This lecture follows a nanobody built against a type II toxin-antitoxin system RelE/ParE family toxin from Planctomycetia.

Target: MGVAAWTPVAEEDLDDILFQIAVVDGRPETAERIYGEIRDRANEHAARNLPPVKHPLAPSEWSYFRHKRWLLFYRLHTNGIEVMRLIDGVRDLPRQLPENE

Starting nanobody: QVQLVESGGGPVEAGGSLRLSCAASGRTSSIKYLAWFRQAPGKEREFLSVLRRSIGPTSIADSVKGRFTMSRDPAKITVYLQMNGLKPEDTAVYYCAARVKGTYRGVYDPEEYGDWGQGTQVTVSS

In silico complex, binder last:
Amino acid sequence: MGVAAWTPVAEEDLDDILFQIAVVDGRPETAERIYGEIRDRANEHAARNLPPVKHPLAPSEWSYFRHKRWLLFYRLHTNGIEVMRLIDGVRDLPRQLPENE
Amino acid sequence: QVQLVESGGGPVEAGGSLRLSCAASGRTSSIKYLAWFRQAPGKEREFLSVLRRSIGPTSIADSVKGRFTMSRDPAKITVYLQMNGLKPEDTAVYYCAARVKGTYRGVYDPEEYGDWGQGTQVTVSS
Repeated sequence: MGVAAWTPVAEEDLDDILFQIAVVDGRPETAERIYGEIRDRANEHAARNLPPVKHPLAPSEWSYFRHKRWLLFYRLHTNGIEVMRLIDGVRDLPRQLPENE
Repeated sequence: QVQLVESGGGPVEAGGSLRLSCAASGRTSSIKYLAWFRQAPGKEREFLSVLRRSIGPTSIADSVKGRFTMSRDPAKITVYLQMNGLKPEDTAVYYCAARVKGTYRGVYDPEEYGDWGQGTQVTVSS
């Protein structure tokens, strides 16, 4: 049974997104719903062992999936996934991702 | 420990403007949220605005929306509160506050802020 572990940076990415929705845009109910959806989706993905999908702008060891407008970048680990970043896919991705080697 | 120093307060006539500054020092890299509150005589502290250090956009309370704007200097840990169209009911001590942890859920609650400035008095004459 796989689980999603979140890096501190990914937790901050999530808080950035939710701050925008709840506090800046004034939609706290929407923010709480999105929080639950993203957490549930990450755990569901970890449990299903789906084939990894790569993003050309991300490090080669990372995989990703999309939830609505957000891209969740992760790497595999023994008991699931480790969420590395959560990025707003509408924004400038090259500024938000480490460079590929 | 973060130290915060407010400045820019003072007397102003109704309809006038002031720009408050909050300069942060100490462990400023640990700051996650910076906020403005005010406390009028005989009242509880009132949330005015907050920013998240990693995000440029700010939030502003409905009671002052359209008149007050929060901003920051991207090169420094200094935040500003631009106050326009001032009214006598804006008379208060204005405080800058910082949080080093927690999430967006706690940003409106003064008790969630661990570091506070001494305050700057704004007095609006009619």

Every structure and every binding effect below was computed from models, not measured, so each should be read as a prediction.

The first candidate carried Tyr104→Asn, a change in the binder's CDR3 loop (residues are counted straight along the chain shown). It was predicted to render the binder less potent at binding the target. Tyr104 had lain against the target's Leu18, Phe19, Ala22 and Val23, with a hydrogen bond to Glu32 and another from its backbone to Asp15. Asn104 kept the backbone bond and added a second hydrogen bond to Asp15, but it lost Ala22, Val23 and Glu32. A likely reason is that a small polar side chain cannot replace the nonpolar surface of an aromatic ring. The parent sequence stayed as it was.

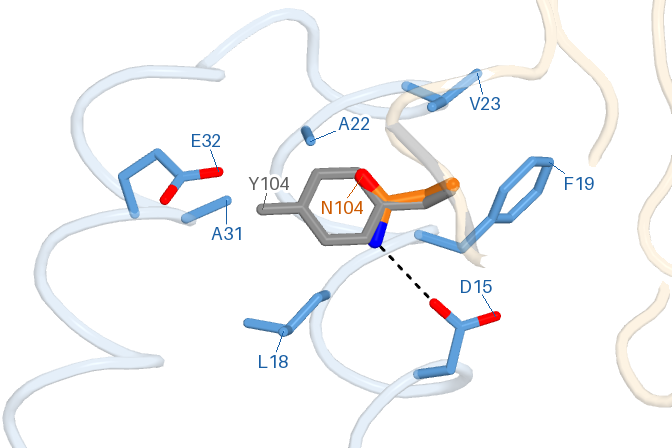
Tyr104→Asn beside target residues Asp15, Leu18, Phe19, Ala22, Val23, Ala31 and Glu32, with the old side chain gray, the new one orange and the target blue. Here and below, any dashes link polar atoms that lie close in one sampled model; the text follows the consensus of the predictions, so the two can differ.

The next candidate joined a CDR1 change to a CDR3 change: Lys32→Asp/Gly102→Asn. The binder with this pair was predicted to underperform the parent sequence by a wide margin. Lys32 had formed salt bridges with the target's Glu12 and Asp15, whereas Asp32 placed a negative charge close to Glu12. Asn102 did gain a hydrogen bond to the backbone of the target's Glu11, and contacts with Glu12 and Asp15. Nearby, the binder's Arg53 picked up a salt bridge to Glu12 while Arg52 lost its own. Repulsion between like charges probably contributed, though the pair was never separated. Neither change was kept.

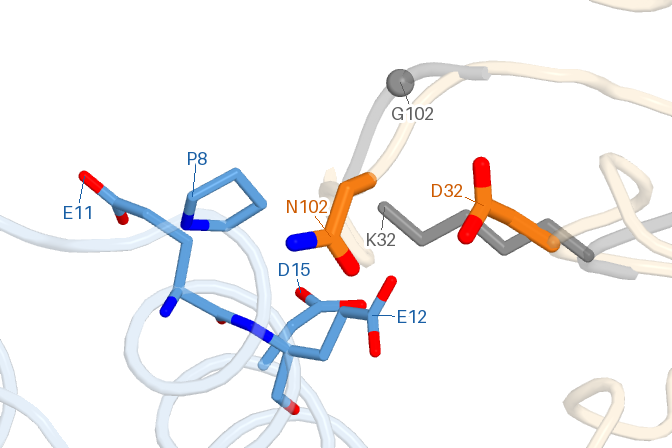
Gly102→Asn and Lys32→Asp beside target residues Pro8, Glu11, Glu12 and Asp15.

Two CDR3 tyrosines were replaced in the next candidate, Tyr104→Ser/Tyr108→Met. Due to this pair, the interaction was expected to be severely undermined. Ser104 held on to Asp15, Leu18 and Phe19 but lost Ala22, Val23 and Glu32, much as Asn104 had. Met108 still rested against Val23, as Tyr108 had before it. New contacts appeared elsewhere, including salt bridges from the binder's Arg53 to Glu12 and Asp16, yet they did not rescue the prediction. The loss of aromatic surface at 104 may have mattered, but the test could not divide the blame. The parent sequence was unchanged.

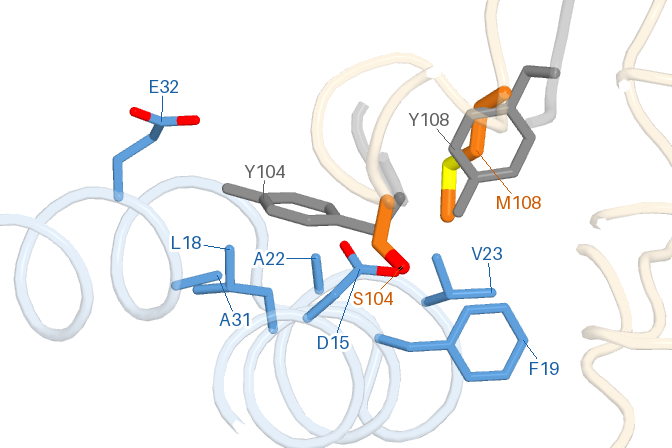
Tyr104→Ser and Tyr108→Met beside target residues Asp15, Leu18, Phe19, Ala22, Val23, Ala31 and Glu32.

In CDR2, the next candidate carried Ser54→Arg. It was predicted to render the binder neither more nor less potent at binding the target. Ser54 had made a hydrogen bond to the target's Asp16. Arg54 might have been expected to pair with that acid, but in the model it formed no lasting contact with the target. The hydrogen bond therefore seemed dispensable, and a positive charge at this position seemed to earn nothing. With no gain to show, the change was not carried forward.

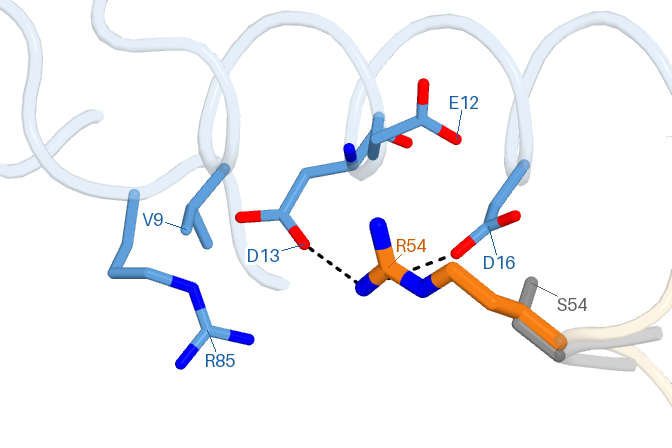
Ser54→Arg beside target residues Val9, Glu12, Asp13, Asp16 and Arg85.

Another CDR2 residue was changed alongside CDR3 in the candidate Arg52→Tyr/Gly102→Asn. The binder with these changes was predicted to fall far behind the parent sequence. Arg52 had been the busiest residue in the binder: it made salt bridges with Glu12, Asp15 and Asp16, its side chain bonded to the backbone of Glu12, and it lay against Phe19. The modelling gave no dependable placement for the new binder, so its contacts could not be compared. Tyrosine carries no positive charge to offer three acids, which is a plausible reason, but Asn102 was present too. The parent sequence stood.

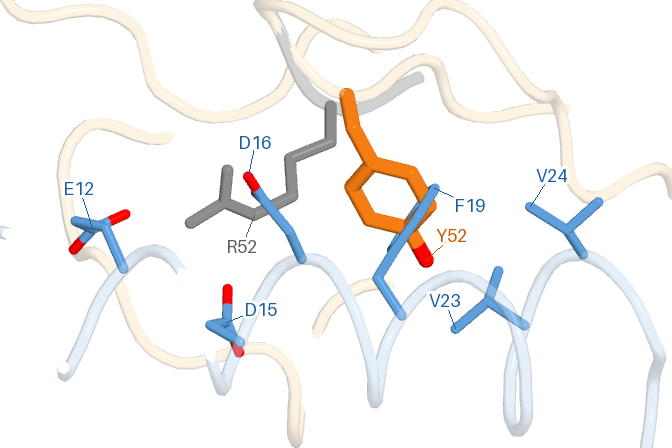
Arg52→Tyr, laid onto the earlier design's pose, beside target residues Glu12, Asp15, Asp16, Phe19, Val23 and Val24.

The next candidate made a single CDR2 change, Val50→Phe. Due to it, the interaction was predicted to be badly undermined. Val50 had rested against the target's Phe19. Phenylalanine is also nonpolar, so polarity was not the obvious problem; the added bulk may have been too much for the space. That remains a guess, because the model of the changed binder was too uncertain to show where the ring went. Valine was retained.

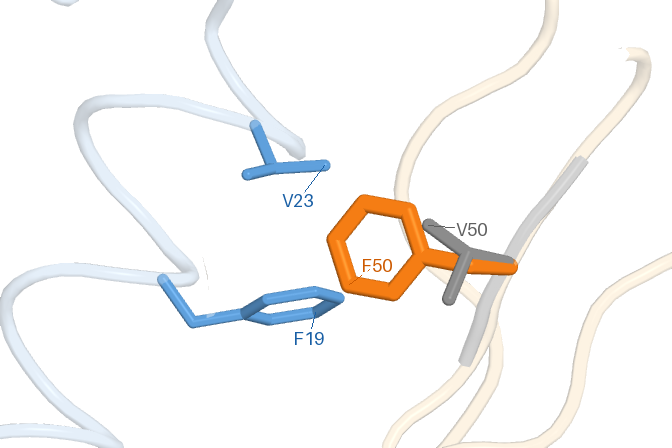
Val50→Phe, laid onto the earlier design's pose, beside target residues Phe19 and Val23.

CDR1 was altered again in the candidate Tyr33→Ser. This was predicted to render the binder much less potent at binding the target. Tyr33 had combined two roles, a hydrogen bond to Asp15 and a contact with the ring of Phe19. Serine keeps a hydroxyl group but has no aromatic surface, so the missing ring is the likelier cause. No trustworthy arrangement emerged for the variant, and the detail stayed open. Tyr33 remained in the parent sequence.

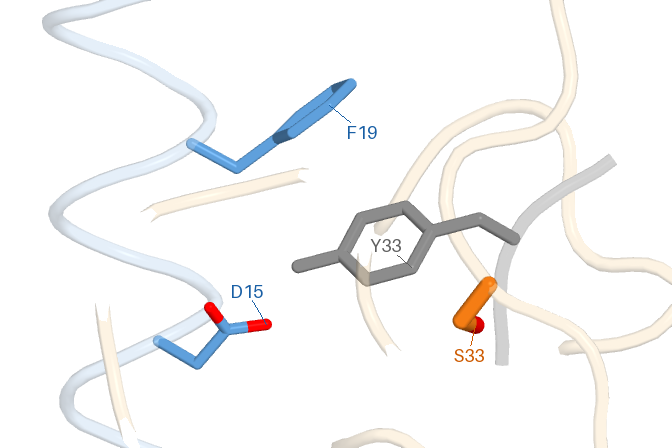
Tyr33→Ser beside target residues Asp15 and Phe19.

The next candidate paired CDR2 with CDR3: Thr58→Tyr/Tyr104→Arg. The binder with both changes was predicted to underperform the parent sequence heavily. Thr58 had only grazed the target's Val24, while Tyr104 had covered Leu18, Phe19, Ala22 and Val23 and bonded to Glu32. Arginine could in principle pair with Glu32, but its charge suits the nonpolar neighbors poorly, which may explain part of the loss. The binding arrangement was again unresolved, and Tyr58 was never tested alone. Both changes were dropped.

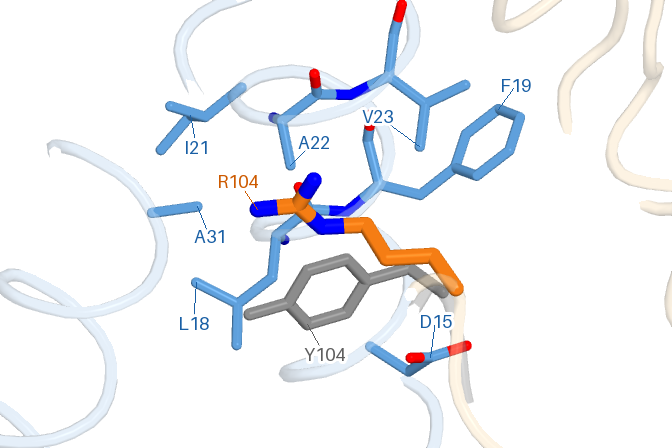
Tyr104→Arg, laid onto the earlier design's pose, beside target residues Asp15, Leu18, Phe19, Ile21, Ala22, Val23 and Ala31.

CDR2 and CDR3 were changed together once more in Pro57→Ile/Tyr108→Thr. Due to this pair, the interaction was predicted to be reinforced. The contacts gave little explanation. Pro57 had lain against the target's Val24, and Ile57 made only light contact with Phe19, Gln20 and Val24. Tyr108 had touched Val23, and Thr108 made no lasting contact at all. Arg52 also lost its packing against Asp16. The credit could not yet be assigned to either change. Both were carried forward, so the parent sequence now held Ile57 and Thr108.

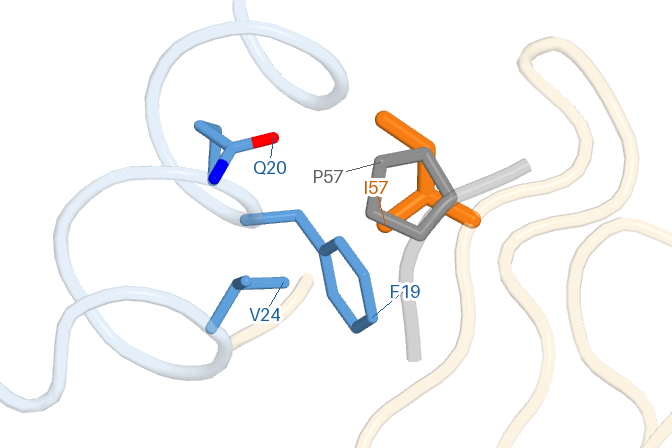
Pro57→Ile beside target residues Phe19, Gln20 and Val24.

On that new parent, the next candidate carried Ser54→Asp/Tyr104→Arg, in CDR2 and CDR3. It was predicted to render the binder far less potent at binding the target. Ser54 had bonded to Asp16, and Tyr104 now reached Ala31 as well as its earlier partners. An aspartate at 54 would bring a negative charge toward an acidic patch, and arginine at 104 would give up the aromatic ring. Either could have done harm, and with no reliable model of the complex the two could not be told apart. The parent sequence did not change.

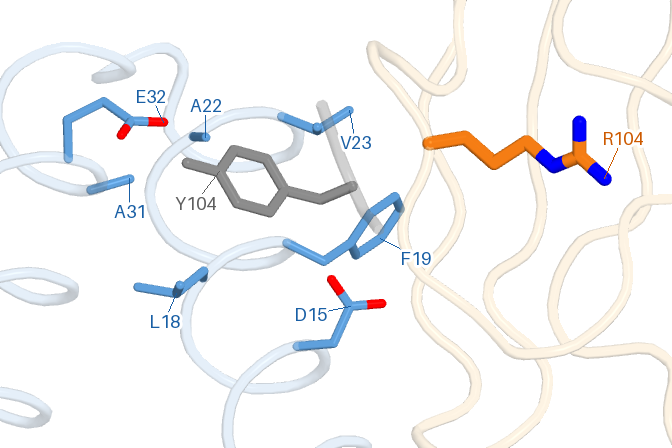
Tyr104→Arg, laid onto the earlier design's pose, beside target residues Asp15, Leu18, Phe19, Ala22, Val23, Ala31 and Glu32.

Two neighboring CDR3 residues were changed in Tyr104→Met/Arg105→Asn. The binder with this pair was predicted to trail the parent sequence by a large margin. Tyr104 had supplied the broad nonpolar contact and a hydrogen bond to Glu32, and Arg105 had formed a salt bridge with the same glutamate. Methionine is nonpolar but lacks a hydroxyl, and asparagine has no charge, so the hold on Glu32 was probably weakened from both sides. The new contacts could not be read with any confidence. Neither change was kept.

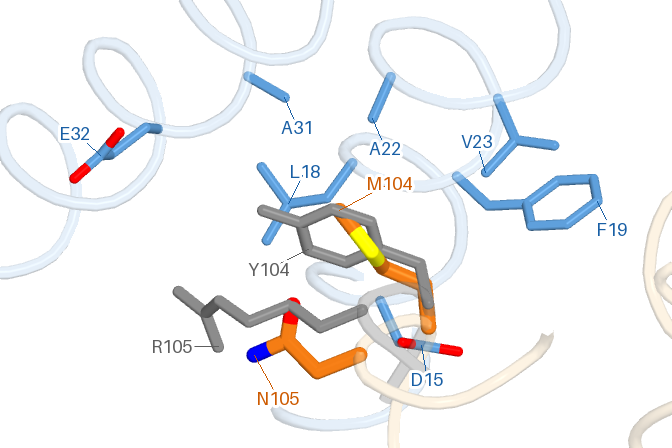
Tyr104→Met and Arg105→Asn beside target residues Asp15, Leu18, Phe19, Ala22, Val23, Ala31 and Glu32.

The next candidate tested position 52 in CDR2 by itself, with Arg52→His. Due to this change, the interaction was predicted to be strongly undermined. His52 still touched Phe19 and made a hydrogen bond to Asp16, but the salt bridges to Glu12, Asp15 and Asp16 were gone, as was the bond to the backbone of Glu12. The binder's Lys32 gained a salt bridge to Asp15, which did not make up the difference. Histidine is shorter than arginine and usually uncharged near neutral pH, a reasonable explanation for the loss. Arg52 stayed.

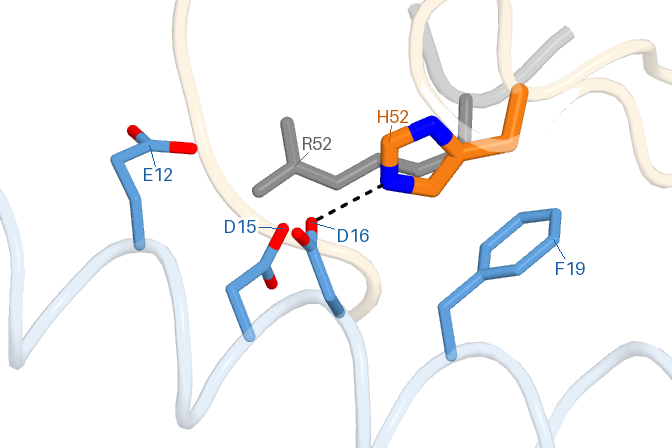
Arg52→His beside target residues Glu12, Asp15, Asp16 and Phe19.

Position 52 changed again in Arg52→Thr/Tyr104→Arg, this time with CDR3. The pair was predicted to render the binder far less potent at binding the target. It removed the arginine that had faced the three acids and the tyrosine that had covered the nonpolar patch. Threonine is small and uncharged, so it could not replace those salt bridges. How much each change cost was impossible to say, since the model settled on no clear arrangement. The parent sequence was left alone.

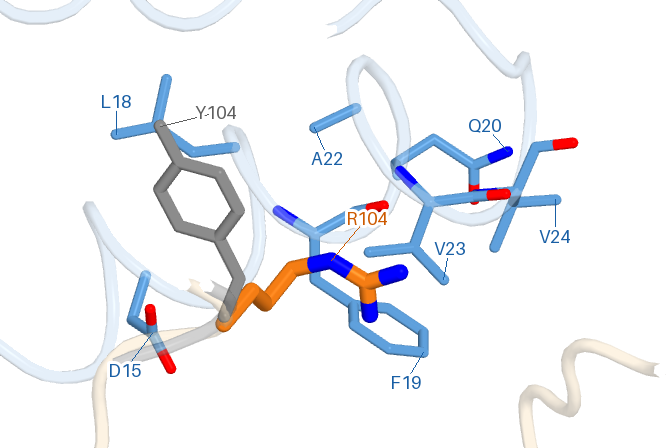
Tyr104→Arg, laid onto the earlier design's pose, beside target residues Asp15, Leu18, Phe19, Gln20, Ala22, Val23 and Val24.

The CDR3 change Tyr104→Leu came next, on its own. The binder with Leu104 was predicted to underperform the parent sequence by far. Leucine still rested against Phe19 and Ala22, but it lost Leu18, Val23, Ala31 and both hydrogen bonds. Other binder residues loosened too: Tyr33 lost its bond to Asp15, and Arg52 its bond to the backbone of Glu12. Being nonpolar was evidently not enough in the model; the tyrosine's larger ring and hydroxyl probably both counted. Tyr104 was retained.

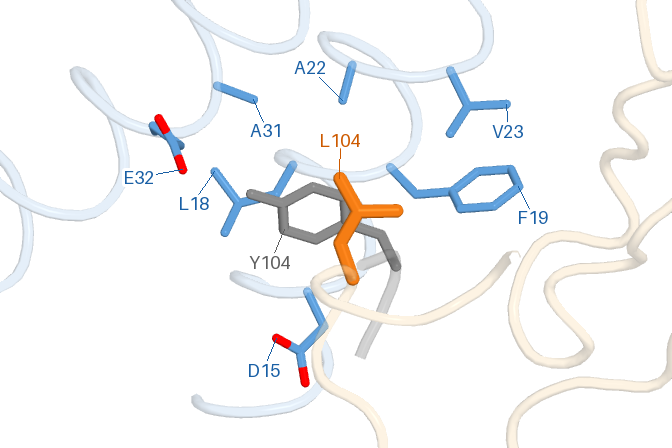
Tyr104→Leu beside target residues Asp15, Leu18, Phe19, Ala22, Val23, Ala31 and Glu32.

In CDR3, the next candidate carried Thr108→Tyr, reversing one of the two changes accepted earlier. Due to it, the interaction was predicted to be reinforced. Thr108 had made no lasting contact, whereas Tyr108 lay against the target's Val23. An aromatic side chain offers a valine more nonpolar surface than threonine does, which fits the result. The change was carried forward, leaving a parent sequence with Ile57 and Tyr108.

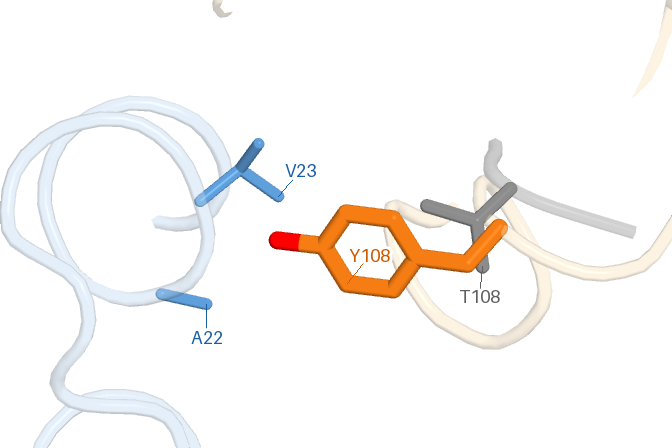
Thr108→Tyr beside target residues Ala22 and Val23.

Two further CDR3 positions were changed in Val100→Ser/Gly114→Asp. The pair was predicted to render the binder neither more nor less potent at binding the target. None of the four side chains involved, old or new, made a lasting contact with the target, so a flat result was unsurprising. The parent sequence was kept.

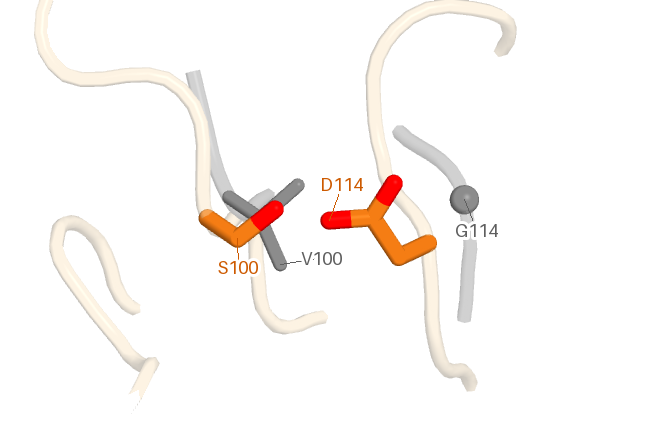
Val100→Ser and Gly114→Asp, with no target residue close enough to be drawn.

The next candidate carried Thr103→Ser, also in CDR3. The binder with Ser103 was predicted to match the parent sequence. Both side chains only brushed the target's Asp15, and both carry a hydroxyl, so little had really changed. Arg105 gained some packing against Glu32, without visible benefit. The change was not adopted.

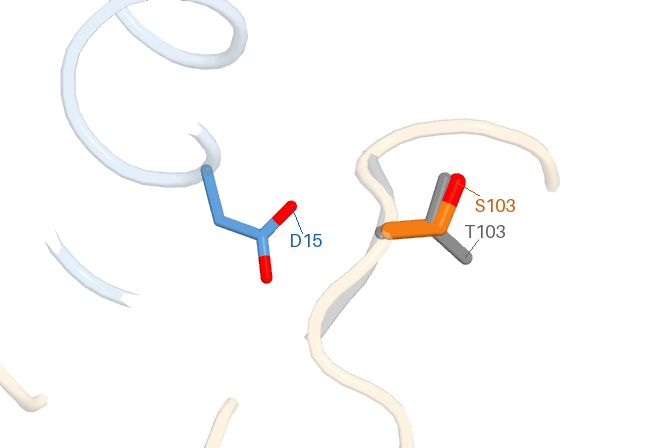
Thr103→Ser beside target residue Asp15.

The best design was therefore the one reached with Thr108→Tyr: QVQLVESGGGPVEAGGSLRLSCAASGRTSSIKYLAWFRQAPGKEREFLSVLRRSIGITSIADSVKGRFTMSRDPAKITVYLQMNGLKPEDTAVYYCAARVKGTYRGVYDPEEYGDWGQGTQVTVSS

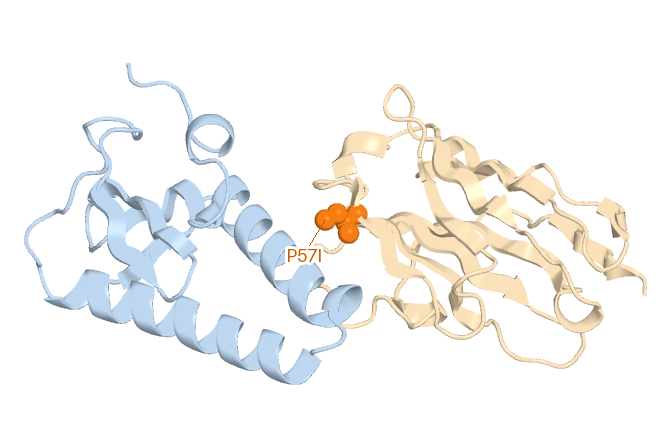
The whole final complex, with the target pale blue, the binder pale orange and the side chains that differ from the start shown as orange spheres.

Because Tyr108 had been restored, this design differed from the starting nanobody only by Pro57→Ile, and it was predicted to bind far better. That comparison assigns the computed gain to Ile57. Its cause stayed unclear, since Ile57 made only light contacts when it first appeared and none that stood out in the final model.

What this target appeared to want, according to the predictions, was positive charge facing its acids and aromatic surface over its nonpolar patch. Arg52 was central, facing Glu12, Asp15 and Asp16: histidine alone was costly there, and tyrosine and threonine failed in combinations. Lys32 suited the same acidic region, and aspartate there looked unwise, though it was tried only with a second change. Arg105 paired with Glu32, but its own worth was never isolated.

Tyr104 deserved the most protection. Asparagine and leucine each weakened the predicted binding alone, and serine, methionine and arginine did so in company. The position favored a side chain both aromatic and able to hydrogen bond. Tyr33 was likewise preferred to serine. Val50 was preferred to phenylalanine beside Phe19, so more bulk was not always welcome. At 108, tyrosine was favored over threonine against Val23, and at 57, isoleucine over proline.

Position 54 tolerated arginine without reward, and position 103 accepted serine. The predictions thus favored keeping the arginine and tyrosine anchors, avoiding negative charge near the target's acids, and looking for gains at the edges of the interface, as at position 57.